Researcher: What surface does this nanobody cover on its target, the DUF2808 domain-containing protein from Prochlorococcus?

The target sequence is MFKKKLLSAIKKSFFIGFSAFLFGTGSSILAPRTSASPGFFEYQWDPEPGYKRLKYYQSSSERNERSTYYFFLRGKDRKEDIKKLTIAIPDYFKATIKTKKLNLCKVKVGGYTERTRCLENIPSLIEVNDKQTIIDIFPEKPIPFNKDNYAVVMKIFNPRKRGMFQFRALSQNADEIPISTYLGTWNIDVQ

The starting nanobody is QVQLQESGGGLVQAGGSLRLSCAASGFTFIPDQMGWYRQAPGKEREFVAAITSEGLAAYADSVKGRFTISRDNAKNTVYLQMNSLKPEDTAVYYCAAHIWTKDTFLDYWGQGTQVTVSS

This is the structural model for those sequences.
Amino acid sequence: MFKKKLLSAIKKSFFIGFSAFLFGTGSSILAPRTSASPGFFEYQWDPEPGYKRLKYYQSSSERNERSTYYFFLRGKDRKEDIKKLTIAIPDYFKATIKTKKLNLCKVKVGGYTERTRCLENIPSLIEVNDKQTIIDIFPEKPIPFNKDNYAVVMKIFNPRKRGMFQFRALSQNADEIPISTYLGTWNIDVQ
Amino acid sequence: QVQLQESGGGLVQAGGSLRLSCAASGFTFIPDQMGWYRQAPGKEREFVAAITSEGLAAYADSVKGRFTISRDNAKNTVYLQMNSLKPEDTAVYYCAAHIWTKDTFLDYWGQGTQVTVSS
Repeated sequence: MFKKKLLSAIKKSFFIGFSAFLFGTGSSILAPRTSASPGFFEYQWDPEPGYKRLKYYQSSSERNERSTYYFFLRGKDRKEDIKKLTIAIPDYFKATIKTKKLNLCKVKVGGYTERTRCLENIPSLIEVNDKQTIIDIFPEKPIPFNKDNYAVVMKIFNPRKRGMFQFRALSQNADEIPISTYLGTWNIDVQ
Repeated sequence: QVQLQESGGGLVQAGGSLRLSCAASGFTFIPDQMGWYRQAPGKEREFVAAITSEGLAAYADSVKGRFTISRDNAKNTVYLQMNSLKPEDTAVYYCAAHIWTKDTFLDYWGQGTQVTVSS
């Protein structure tokens, strides 16, 4: 169940960081972490102007807890077949990400009456770099441009630090030209 | 410090043309990919065109045949020639630059430039 206890406070500007955040050039490099006293809302960062928000599900938003994530790529989120999906992860998202705990699914997106669930595992080569800042996913057949919903499923223990973490999604379509296209951002809330 | 600065936006009649420019400064390396995205009010940011450092280009279907992306690596500048403009092309146009390594994937974005196509 997604929890929003601090979400409104977190949407106010604060931050830190490092160039691993998504920046538009209108901002100073890296907003610092908030200097707020107790009782103030802490803000890790603002989304860059005009970013595209992607939907996700997390079974737990609590720091240090086990959580299953579904990073959705719904039919309306895709404009082309996807032969390669890249997820860029902030380096301050300190969690252990293992390839065996990642998969690509065709999914039922949950709602009031049904849980989010994997309908079909999509065979894929999945690579996580040593720094755990890049996940590359190569489905055996491209994720099709259609109305079906897909998700990257990730099972981890949430990081120790709370915050908002921007996971950026980029794709290469089935064309032979190696152009990566920004799909959007999953803005992960850990409380 | 890395900066992307767009220019060339403005108001134009339907059927007209504009040329956008994006100058990149503060990069140690030539970006692997530069490109353009756009966002109309109330809509999601969408891909328009991109070009690699080797000159390979790709376009969104909605702009193929009307828009041409080009790149001057010596000036570290990317251009978008927009012809046969339609009211549907009205948006803020953002320049983007991308650098990839095995350990890092960095994106840089400009502040955007407004393009308005009147009917």

Modeller: It covers mostly strands and loops. The binder's framework, CDR1 and CDR2 meet target residues I179 to Y182, and the framework also reaches the target loop around P49. CDR3 lies across target K131, T133, I134, R168 and L170. Numbering is sequential along each chain and follows no antibody scheme. All structures and binding outcomes here are computed predictions, not measurements.

Researcher: What does Q33T do? In CDR1, Q33 rests against target I179 and hydrogen-bonds to the backbone of target S180.

Modeller: Predicted affinity is much lower, and the binder cannot be placed reliably. Threonine is probably too short to reach that backbone.

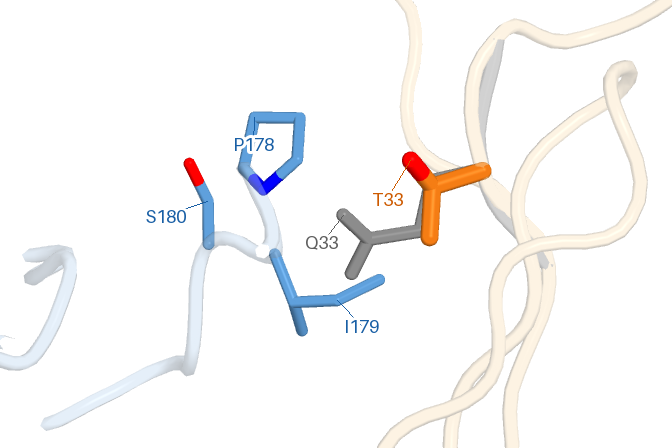
Q33T overlaid on the earlier pose near target P178, I179 and S180, with the old side chain gray, the new one orange and target residues blue. Only one of the repeated predictions is pictured each time, with dashes for its possible hydrogen bonds; some don't hold up in repeat predictions, and the text doesn't count them.

Researcher: And W100H/F105R in CDR3? W100 contacts target S180, while F105 lies against target I134 and L170, its backbone hydrogen-bonded to target R168.

Modeller: This design is expected to be a far weaker binder than the start, and no dependable pose emerges. Arginine may suit poorly a hydrophobic patch beside another arginine, though either substitution could be responsible.

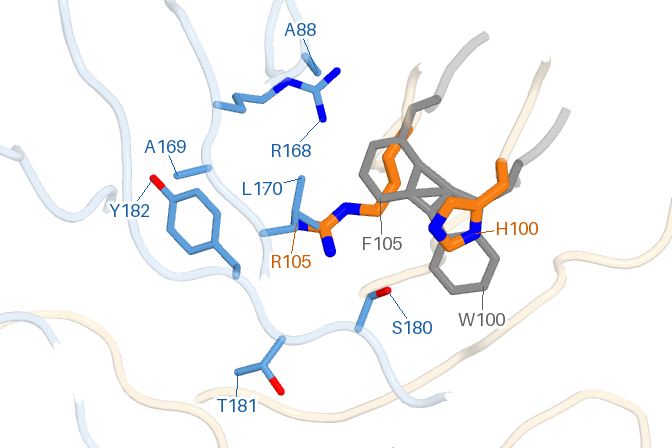
W100H/F105R overlaid on the earlier pose near target R168, L170 and S180.

Researcher: What about T104Y? That CDR3 threonine only grazes target I134.

Modeller: Predicted affinity is higher, making this the running best. The pose shifts, and Y104 hydrogen-bonds to target D91 while lying against it and target K131 and T133. The ring seems to span a gap that threonine cannot.

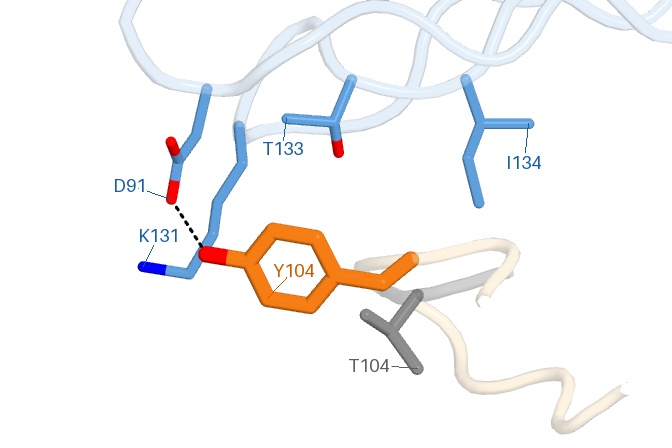
T104Y with target D91, K131, T133 and I134.

Researcher: Keeping Y104, what does L106E do? In CDR3, L106 just brushes target R168.

Modeller: It is predicted to be deleterious. Glutamate also only brushes target R168, forming no salt bridge, although binder F105 gains contact with target A88 in a shifted pose. The charge may lose hydration without finding a partner.

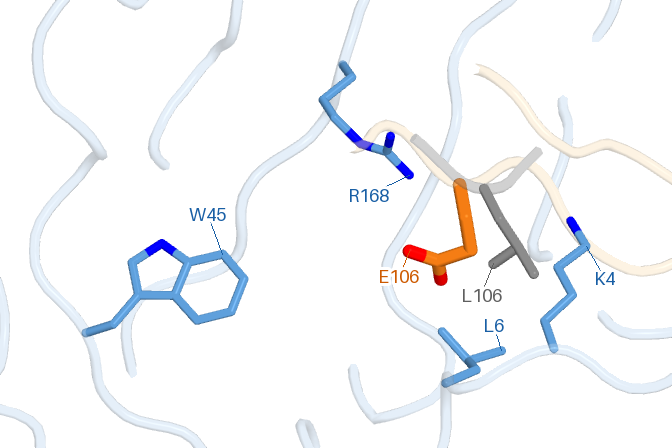
L106E with target K4, L6, W45 and R168.

Researcher: And Y104S, replacing the tyrosine that meets target D91, K131 and T133?

Modeller: A weaker binder is expected, so Y104 stays. The pose moves, and serine only skims target T133 and I134. A hydroxyl without the ring's reach appears insufficient.

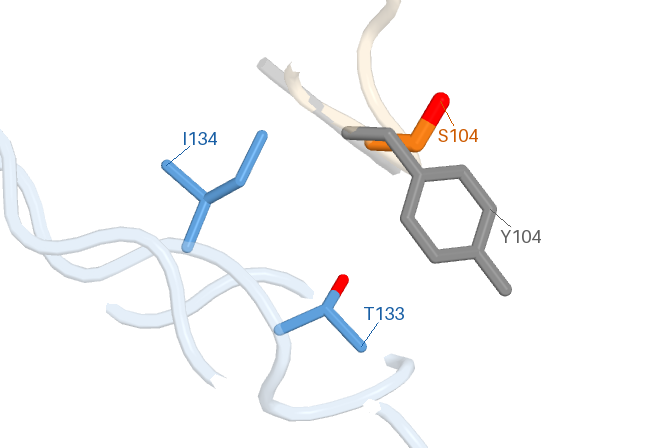
Y104S near target T133 and I134, with the old binder overlaid on the new pose.

Researcher: What about A58G in CDR2, where alanine sits against target I179?

Modeller: It is predicted to be beneficial and joins Y104 in the running best. Glycine hardly contacts target I179, but binder F47 now settles against that residue and binder L56 meets target P178, while binder W109 leaves target E48. Removing the methyl may let the neighbours fit this loop better.

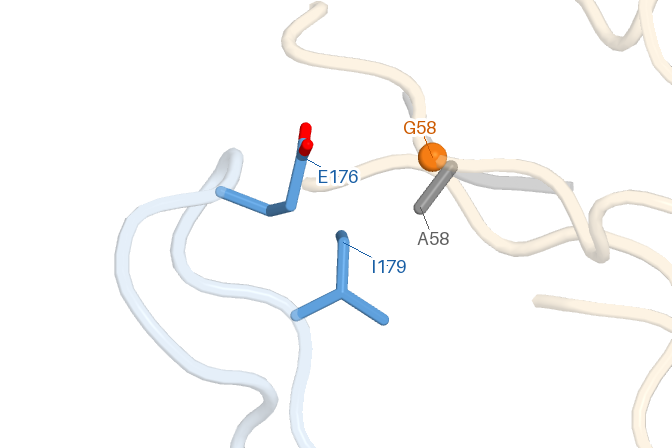
A58G with target E176 and I179.

Researcher: How does I51F/F105D fare? I51, in CDR2, grazes target I179. F105 now contacts target T86 and I134, with its backbone bond to target R168.

Modeller: Predicted affinity is far lower, with no trustworthy placement. Aspartate probably makes a poor replacement for a ring on this largely nonpolar patch, but the added bulk at binder position 51 could also matter.

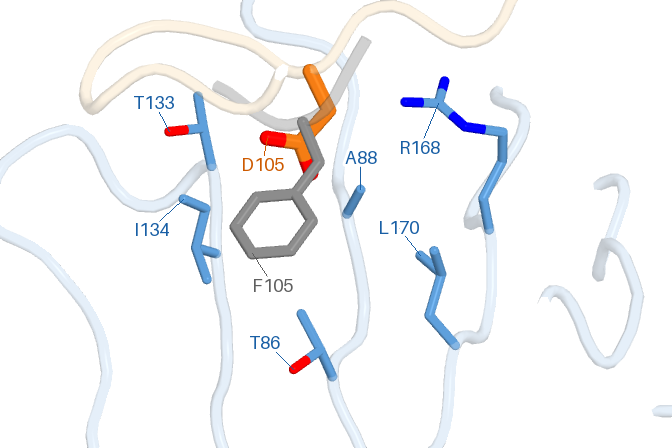
F105D overlaid on the earlier pose near target T86, I134, R168 and L170.

Researcher: What about F105M alone, starting from those same contacts?

Modeller: It is expected to be a much weaker binder. In a shifted pose, methionine keeps those contacts and adds target A88, so the contacts do not explain the drop. A flat, rigid ring may fit better than a flexible chain.

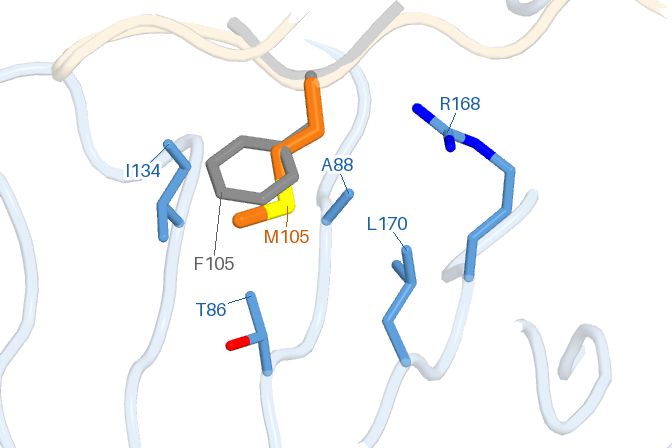
F105M near target T86, A88, I134 and R168, with the old binder overlaid on the new pose.

Researcher: And T52I/Y104Q? T52, in CDR2, lightly touches target P178 and I179, and Y104 lies against target D91, K131 and T133.

Modeller: The pair is predicted to be deleterious. I52 keeps the same faint contacts, and Q104 merely grazes target I134. As the pose shifts, binder R45 loses its hydrogen bond to the target P49 backbone, and binder L56 leaves target P178. Losing the ring is a plausible cause, as with serine, but is not isolated here.

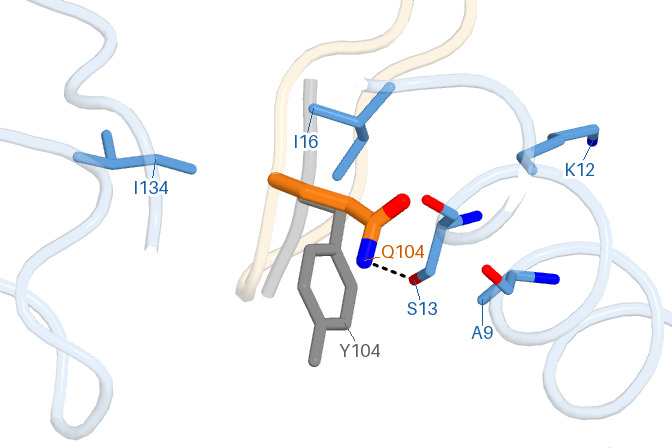
Y104Q near target K12, S13, I16 and I134, with the old binder overlaid on the new pose.

Researcher: What does W100F do? The tryptophan now rests on target L170 and S180.

Modeller: This is expected to be a stronger binder, and F100 is carried forward with G58 and Y104. Phenylalanine retains only the target S180 contact in an altered pose. The contacts do not explain the gain, though a smaller ring may be easier to accommodate.

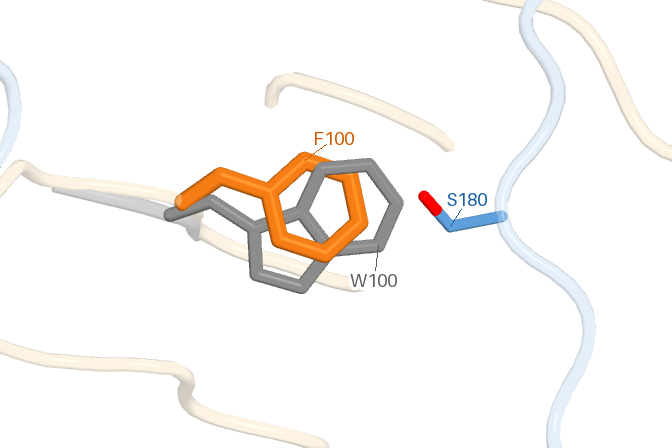
W100F near target S180, with the old binder overlaid on the new pose.

Researcher: And F100W/L106Y? F100 contacts target S180, and L106 here meets target I10.

Modeller: Predicted affinity is lower. With the pose shifted, W100 touches target K12 and S180, Y106 scarcely reaches target R168, and binder Y104 gains contact with target T133. Restoring tryptophan probably contributes, leaving the effect of Y106 unclear.

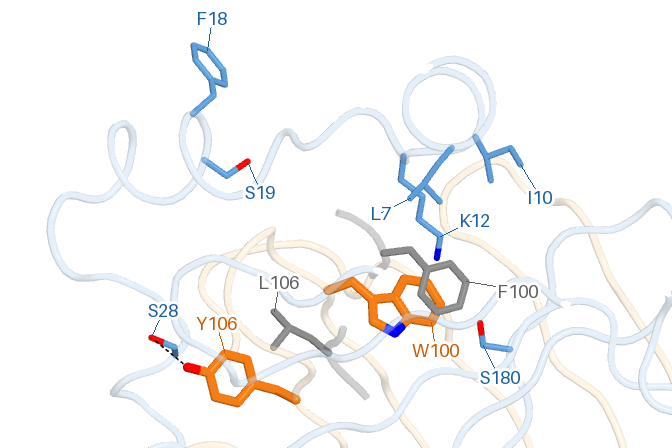
F100W/L106Y with target I10, K12 and S180.

Researcher: What about G26V/D103G? G26, in CDR1, has no consistent target contact. D103, in CDR3, lies against target K131, and its backbone hydrogen-bonds to target T133.

Modeller: The pair is predicted to be strongly deleterious, and the binder's placement becomes uncertain. Glycine might loosen CDR3, or valine might strain CDR1. This design cannot separate the two.

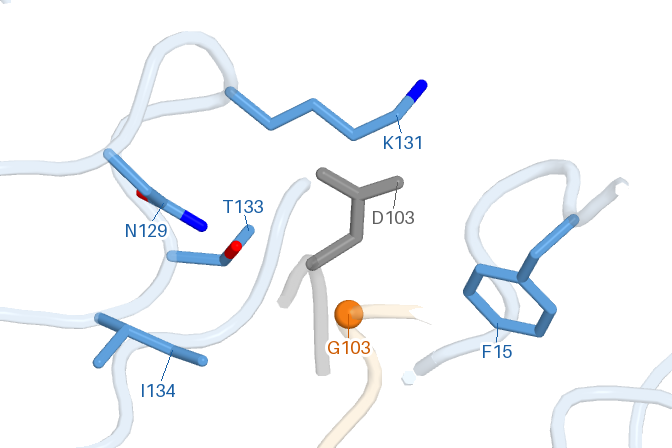
D103G overlaid on the earlier pose near target N129, K131 and T133.

Researcher: How about F29P/F105W? F29, in CDR1, makes no lasting target contact, and F105 currently sits on target T86 and L170.

Modeller: A weaker binder is expected. P29 stays disengaged, while in a shifted pose W105 adds target I134 and S180 and a backbone hydrogen bond to target R168. Broader contact need not mean better fit: the ring may be oversized, or proline may distort CDR1.

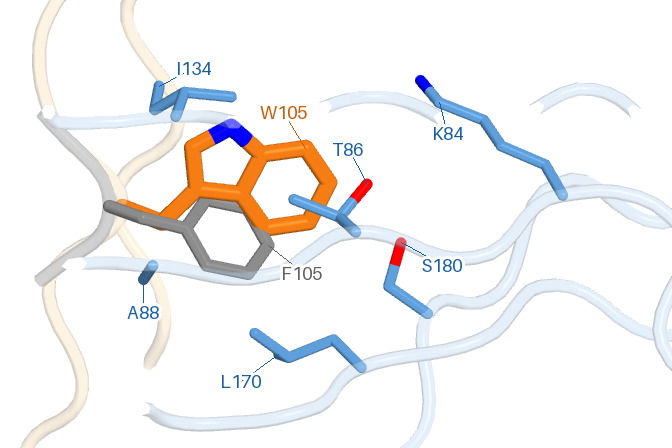
F105W with target T86, I134, L170 and S180.

Researcher: And D107Q? This CDR3 aspartate forms a salt bridge with target R168.

Modeller: It is predicted to be neutral, and the running best keeps D107. Glutamine lies against target Y182 instead. The pose shifts, binder D103 hydrogen-bonds to target N129, binder F105 trades target T86 for R168, and binder D61 nears the like charge of target E80. Gains and losses may roughly cancel.

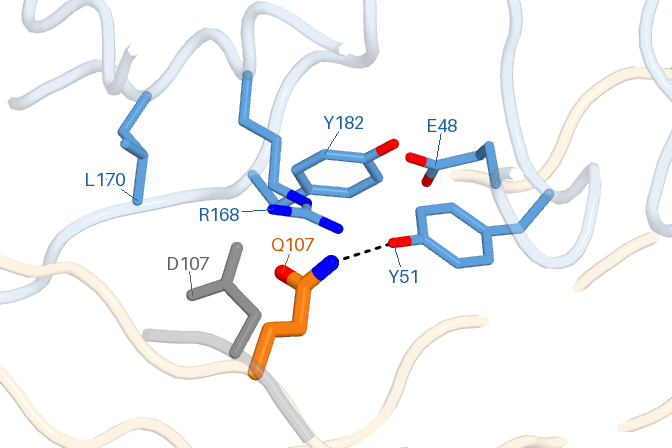
D107Q with target R168, L170 and Y182.

Researcher: What does F29Q/H98F do? F29 has no stable target contact, and H98, in CDR3, grazes target L170.

Modeller: Predicted affinity is higher, and both enter the running best. Q29 remains disengaged, while F98 lightly touches target L170, S180 and Y182. The pose moves, again taking binder F105 from target T86 to R168 and binder D61 toward target E80. Phenylalanine may suit the nonpolar surroundings, but neither substitution can be credited alone.

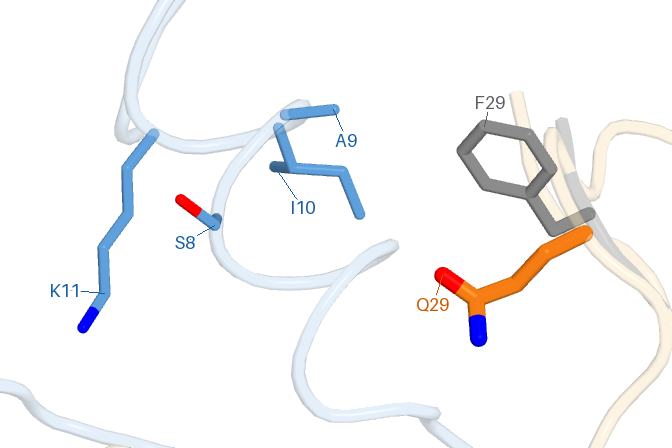
F29Q with target S8, A9, I10 and K11.

Researcher: And D103Y? The aspartate still contacts target K131, with its backbone bond to target T133.

Modeller: It is predicted to be deleterious. Tyrosine keeps both interactions and adds target D130, and binder D107 presses against target R168 as the pose shifts. No lost contact explains this, though a negative charge may be useful near target K131.

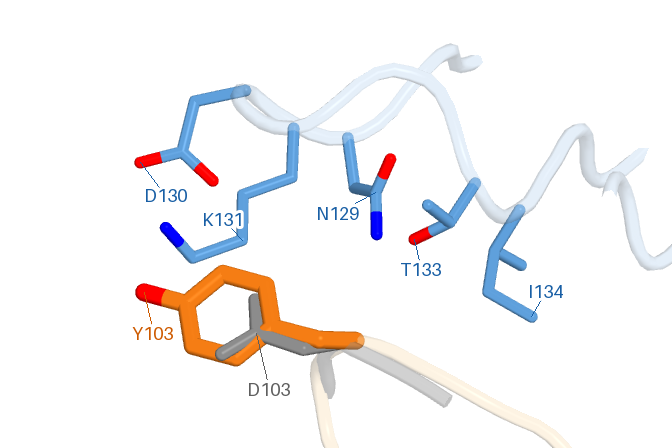
D103Y with target D130, K131 and T133.

Researcher: What about D107E, at the salt bridge with target R168?

Modeller: Predicted affinity is much lower. Glutamate keeps the bridge and lies along that arginine, but the pose shifts and binder L56 loses target P178. Similarly sized glutamine is tolerated, so length alone is an unlikely cause. Holding the bridge with a longer side chain may displace the binder.

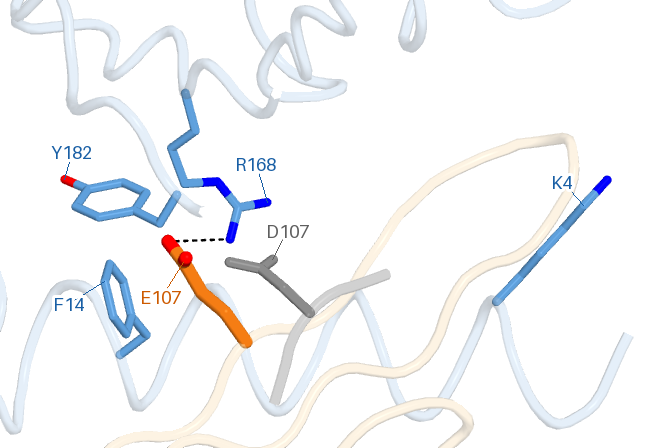
D107E with target K4, F14, R168 and Y182.

Researcher: Which design ranks highest overall?

Modeller: The one carrying F29Q/A58G/H98F/W100F/T104Y. It is expected to be a far stronger binder than the start, and its interface is modelled with confidence.

Its sequence is QVQLQESGGGLVQAGGSLRLSCAASGFTQIPDQMGWYRQAPGKEREFVAAITSEGLAGYADSVKGRFTISRDNAKNTVYLQMNSLKPEDTAVYYCAAFIFTKDYFLDYWGQGTQVTVSS

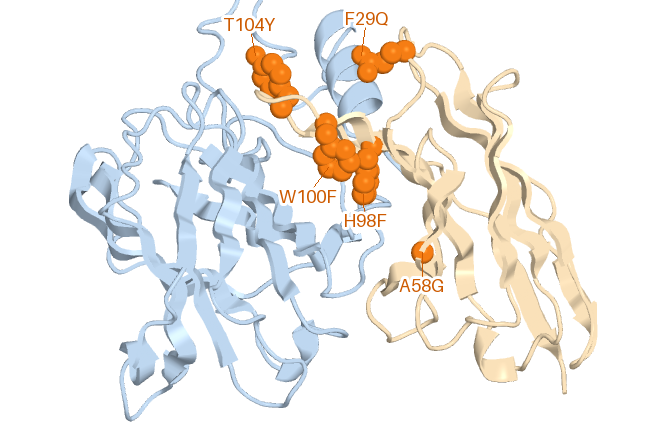
The whole final complex, with the target pale blue, the binder pale orange and side chains that differ from the start as orange spheres.

Researcher: So what does this target want from a binder?

Modeller: The predictions favor close cover of target P178 to Y182. Binder Q33 and Y37 hydrogen-bond to that stretch's backbone, F47, A50 and L56 supply nonpolar contact, and glycine is preferred to alanine at 58. Binder R45, Y94 and W109 cover target P49 and G50, and binder E44 pairs with target K52.

In CDR3, they favor phenylalanine at 105, against target A88, R168 and L170, phenylalanine over tryptophan at 100, and aspartate at 103. Tyrosine is preferred at 104, although its contacts do not persist in the final model. Position 107 accepts aspartate or glutamine, and Q29 and F98 are supported only as a pair.

They argue against threonine at binder position 33, methionine at 105, serine at 104, tyrosine at 103, and glutamate at 106 or 107. Every design that replaces F105 has lower predicted affinity, even when the new side chain touches more of the target.